How does a binder grip a surface that mixes charged side chains with greasy ones? Charges need partners to repay the water they shed, while nonpolar groups need a close fit. That is the problem posed by this site on barrier-to-autointegration factor from Ridgeia piscesae.

The target: MTSPPKEKAPVETNETSPSVIKFMEFVKEPMDGKPVDTLPGINRVLGSRLRRQGYGRATSLLGKFMVMDKDRYSFVRWLAEQTGASSQQALECFKCLDAWSSAFM

The starting design, a 76-residue helical minibinder: MEEFEELLKKVFEIAEEAARRLGVPLSREELEREFRERMRWLEKNPEKLRDPEKLERIGEAIGYELEAEIRRRRRR

Every complex here is a model, and every binding outcome is a prediction drawn from such models. Each candidate is built on the incumbent, the best design so far, and substitutions always belong to the binder.

## Candidate 1

Does K48I+E67N+E69P make the binder stickier? No, it is predicted to be far less sticky. Binder E69, in helix 4, normally hydrogen-bonds to target Y55 and forms a salt bridge with target K64. Proline can do neither and tends to break helices, which may outweigh any relief from removing binder K48's charge near target K70. No reliable pose emerges.

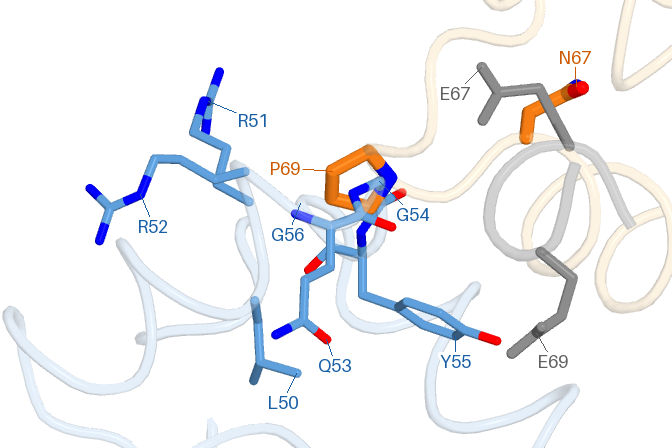
E69P and E67N overlaid on the earlier pose near target G54 and Y55, with old side chains gray, new ones orange and target residues blue. Each close-up shows one of several predicted models, with close polar atoms joined by dashes; the description keeps to bonds found in a majority of the models.

## Candidate 2

How is binding affected by K44S+E65D+A68I? Very negatively, by prediction, with no dependable complex. Binder E65 also pairs with target K64, and the shorter aspartate may not reach. Isoleucine may crowd target G54 and Y55, where the binder's small A68 rests.

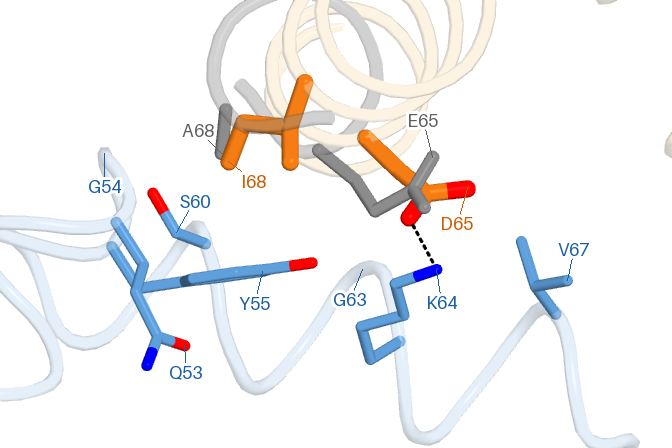
E65D and A68I near target G54, Y55 and K64.

## Candidate 3

Is E65F+R72Q affinity-enhancing, affinity-reducing or affinity-neutral? About neutral, in the model. Phenylalanine gives up the salt bridge but lies against target Y55, G63, K64 and V67, so packing may compensate. Binder Q72 hydrogen-bonds to the backbone of target Q53, a residue the arginine rested against. The starting design remains the incumbent.

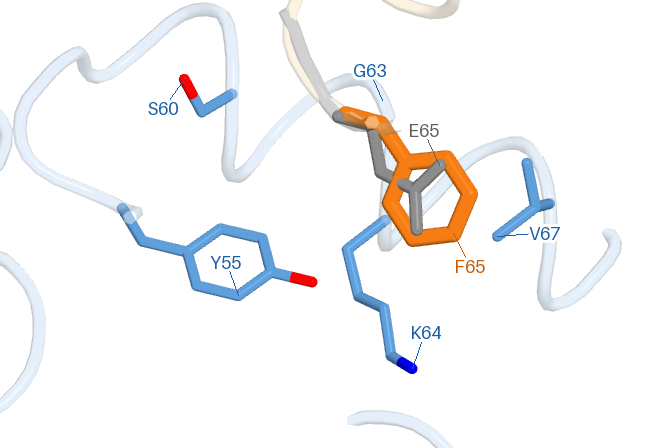
E65F among target Y55, G63, K64 and V67.

## Candidate 4

Can we order E65D+A68K+E69R without worrying about losing binding? No, predicted binding drops sharply, and the pose is uncertain. One acidic partner of target K64 is shortened, the other turns positive, and a lysine arrives between them. Repulsion is a plausible cause.

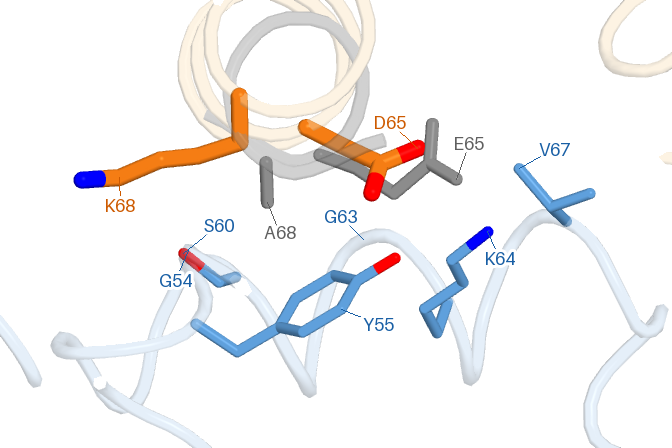
E65D and A68K near target Y55 and K64.

## Candidate 5

We need a binder at least as good as the incumbent, so does N45G+K48E+K54R clear that bar? No, it is predicted to fall far short. An acid near target K70 looks sensible, but binder K54's packing on target M105 may be disturbed, and glycine may loosen the binder's loop. Without a trustworthy pose, the cause stays open.

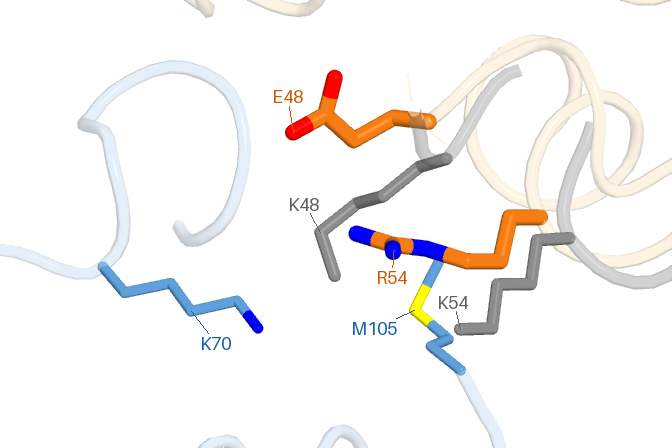
K54R and K48E overlaid on the earlier pose near target K70 and M105.

## Candidate 6

Does A18Y+W41F gain or lose affinity? It gains predicted affinity and becomes the incumbent. In binder helix 2, phenylalanine keeps tryptophan's packing on target M66, V67 and D69, while dropping its hydrogen bond to the M66 backbone. Binder K48 and R57 now touch target M105, and binder K44 settles against target D69. The smaller ring may seat better, though binder Y18, with no steady target contact, could help indirectly.

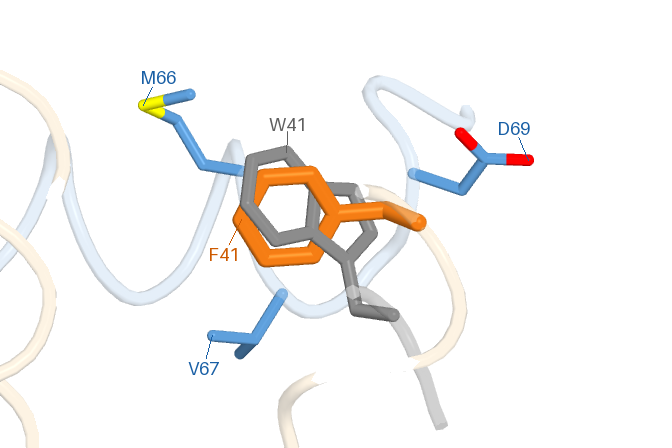
W41F beside target M66, V67 and D69.

## Candidate 7

Is the binder stickier with E65G+R76V? No, far less sticky in the prediction, and without a convincing pose. Binder R76 has no lasting target contact, so suspicion falls on glycine, which offers target K64 neither charge nor side-chain packing and can destabilize a helix.

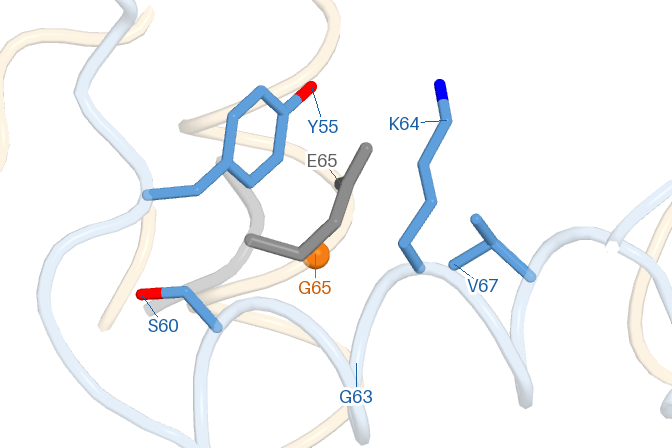
E65G near target G63 and K64.

## Candidate 8

What does Y64D+E65Y+A68V do to binding? The predicted effect is strongly negative. Binder D64 gains a salt bridge to target R57 and a hydrogen bond to target T59, while binder V68 touches target G54 and Y55. But the ring that covered target R57 is gone, and both salt bridges to target K64 disappear. The new polar contacts apparently cannot repay those losses.

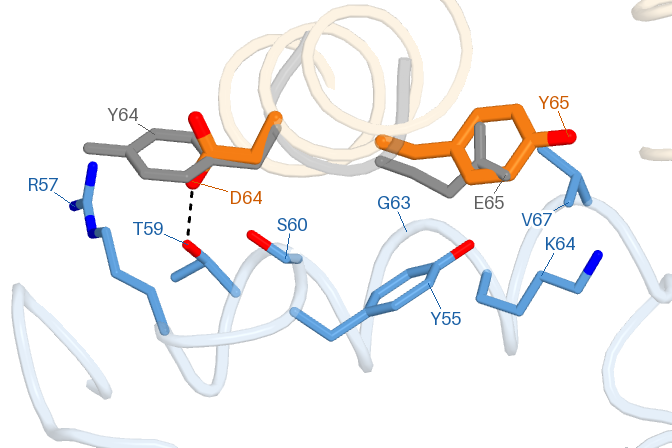
E65Y and Y64D near target R57, T59 and K64.

## Candidate 9

Where does F41L+E65A belong: enhancing, reducing or neutral? It is strongly affinity-reducing by prediction, with no settled pose. Leucine replaces the ring on target M66 and V67, and alanine cannot pair with target K64. Two patches probably weaken together.

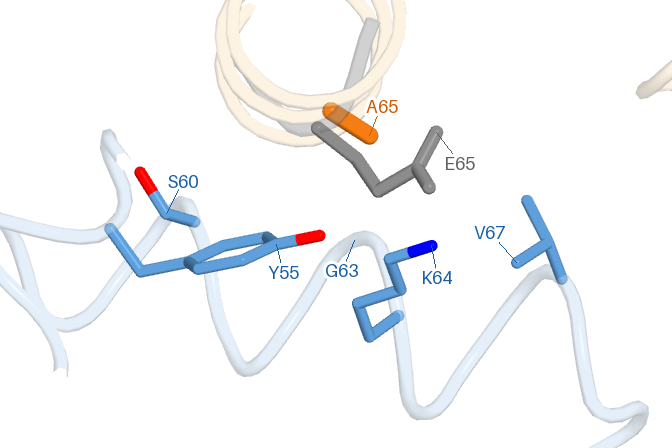
E65A near target G63 and K64.

## Candidate 10

Is E65Q+R76K safe to order? No, binding is expected to drop. Glutamine keeps the packing on target G63 and K64 and hydrogen-bonds to target Y55, yet it is uncharged, and binder E69 loses its salt bridge too. Since binder position 76 makes no steady contact either way, the lost charge pairing is the likelier cause.

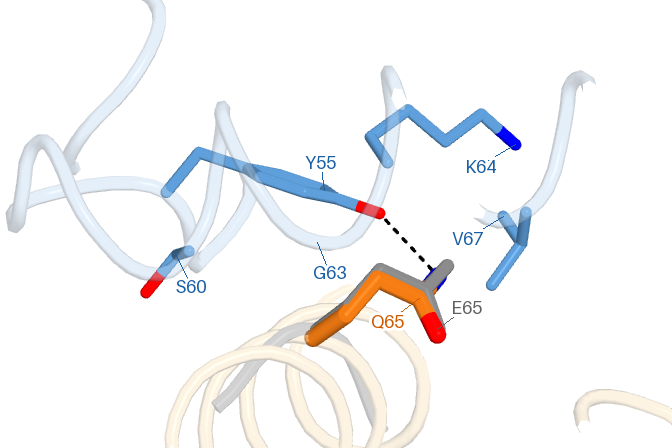
E65Q near target Y55, G63 and K64.

## Candidate 11

Does L22N+E69K+R72Q at least match the incumbent? No, it falls short in the model. Binder N22 and Q72 gain hydrogen bonds to target R57 and Q82, respectively. However, binder K69 loses the bond to target Y55 and sets a positive charge beside target K64, which probably outweighs both gains.

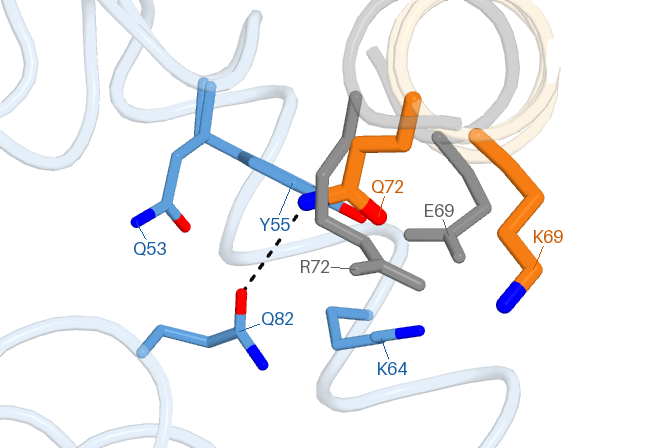
R72Q and E69K near target Q53, Y55, K64 and Q82.

## Candidate 12

Is affinity gained or lost with E67I+R75A? Neither; predicted affinity is about unchanged, and the incumbent stays. Binder E67 only grazes target G54, but binder R75 hydrogen-bonds to the backbone of target R52. Both contacts vanish, so they seem dispensable, or are offset by new packing such as binder Y18 on target R57.

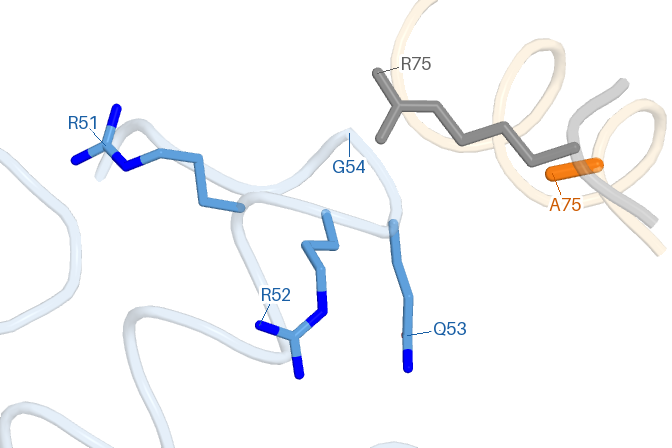
R75A near target R52 and Q53.

## Candidate 13

Does A61G+E65R make for a stickier binder? No, it is modelled as much less sticky, with no credible pose. Glycine removes the methyl group that touches target L62, and arginine confronts target K64 with a like charge. Either could be damaging.

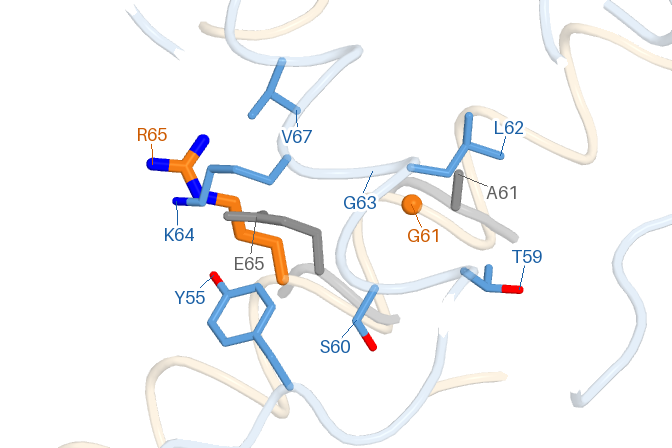
E65R and A61G overlaid on the earlier pose near target L62 and K64.

## Candidate 14

How does binding respond to R57H+Y64I? Very negatively, the prediction says, and the pose is unresolved. Binder R57 hydrogen-bonds to the backbone of target F104 and lies along F104 and M105, a reach histidine may lack. Isoleucine also removes the binder ring covering target R57, T59 and S60.

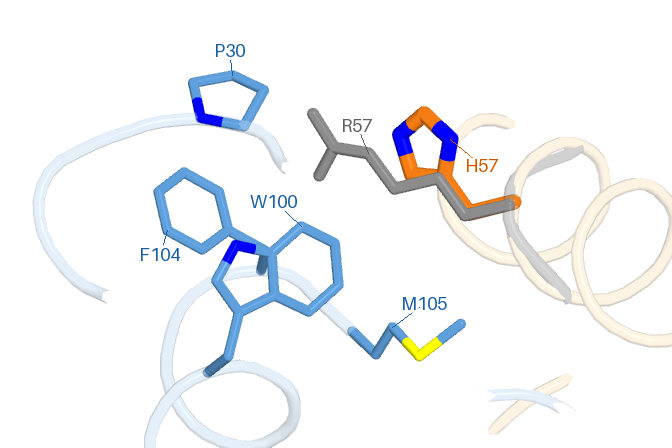
R57H overlaid on the earlier pose near target F104 and M105.

## Candidate 15

Would you call A61G+E65W enhancing, reducing or neutral for affinity? Strongly reducing, as computed, with no firm pose. Phenylalanine was tolerated at binder position 65 in candidate 3, so a ring alone need not be harmful. Tryptophan may be too large, or glycine may cost the contact with target L62.

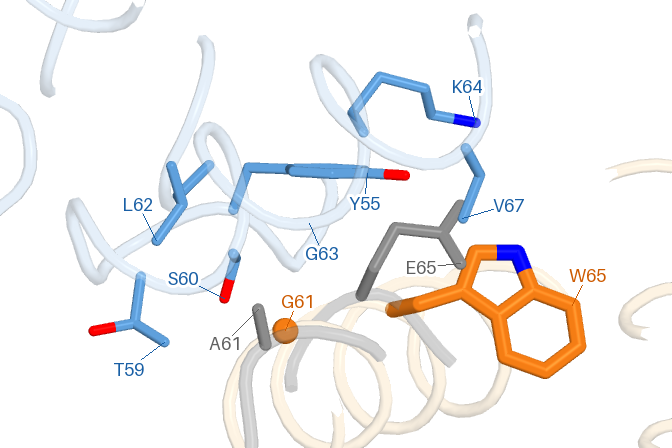
E65W and A61G overlaid on the earlier pose near target L62, G63 and K64.

## Candidate 16

Can we order K44N+R72Q+R76Q without fear for binding? Yes, binding is expected to improve, and this becomes the incumbent. Binder N44 trades a salt bridge with target D69 for a hydrogen bond. Binder Q72 packs on target Q53 and hydrogen-bonds to target Q82, while binder Q76 makes no steady contact. Shedding positive charge may suit this lysine- and arginine-bearing site, but R72Q also appeared in a tie and a loss, so it cannot claim the credit alone.

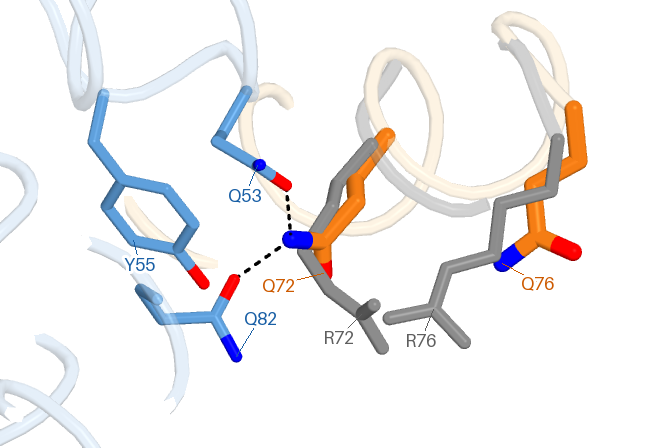
R72Q and R76Q with target Q53, Y55 and Q82.

## Candidate 17

Does G59A+A61G+E65F clear the incumbent's bar? No, it is predicted to miss by a wide margin, without an assured pose. Binder G59 has no steady target contact, and E65F was tolerated earlier in another background. That points to A61G and the lost packing on target L62, although this substitution is never tested alone.

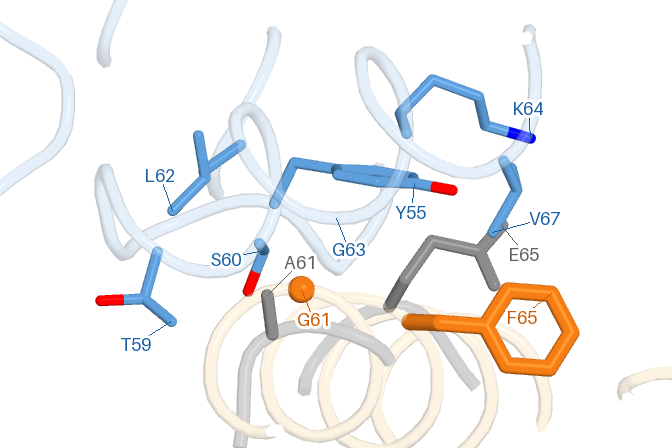
E65F and A61G overlaid on the earlier pose near target L62, G63 and K64.

## What does this target want?

The best design is candidate 16, carrying A18Y+W41F+K44N+R72Q+R76Q. It has a confidently modelled interface and is predicted to bind far better than the start.

Its sequence: MEEFEELLKKVFEIAEEYARRLGVPLSREELEREFRERMRFLENNPEKLRDPEKLERIGEAIGYELEAEIRQRRRQ

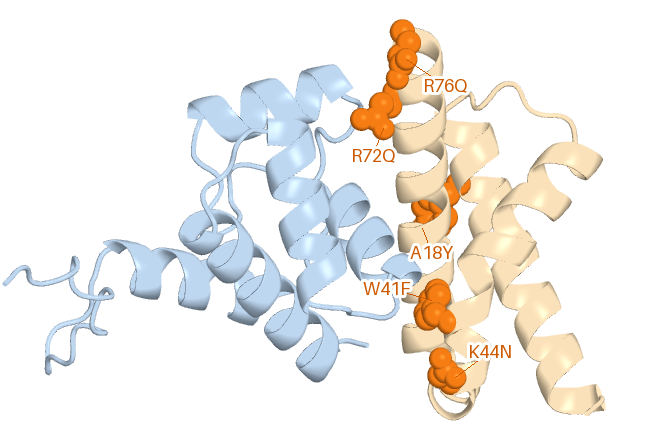
The whole final complex, with the target pale blue, the binder pale orange and side chains that differ from the start as orange spheres.

The predictions favor an interface carried mainly by binder helix 4. They favor glutamates at 65 and 69 around target K64, with 69 also bonding to target Y55, although phenylalanine at 65 can be tolerated. They favor keeping alanines at 61 and 68 against target L62 and Y55, tyrosine at 64 over target R57 and T59, and arginine at 57 reaching target F104.

In binder helix 2, they favor phenylalanine at 41 on target M66 and V67. Neutral amides at binder 44 and 72 suit target D69 and Q82.

They disfavor positive charges facing target K64, new glycine or proline in helix 4, bulk at 68, and loss of the rings at 41 and 64. Because the substitutions always come in groups, each of these preferences remains an inference.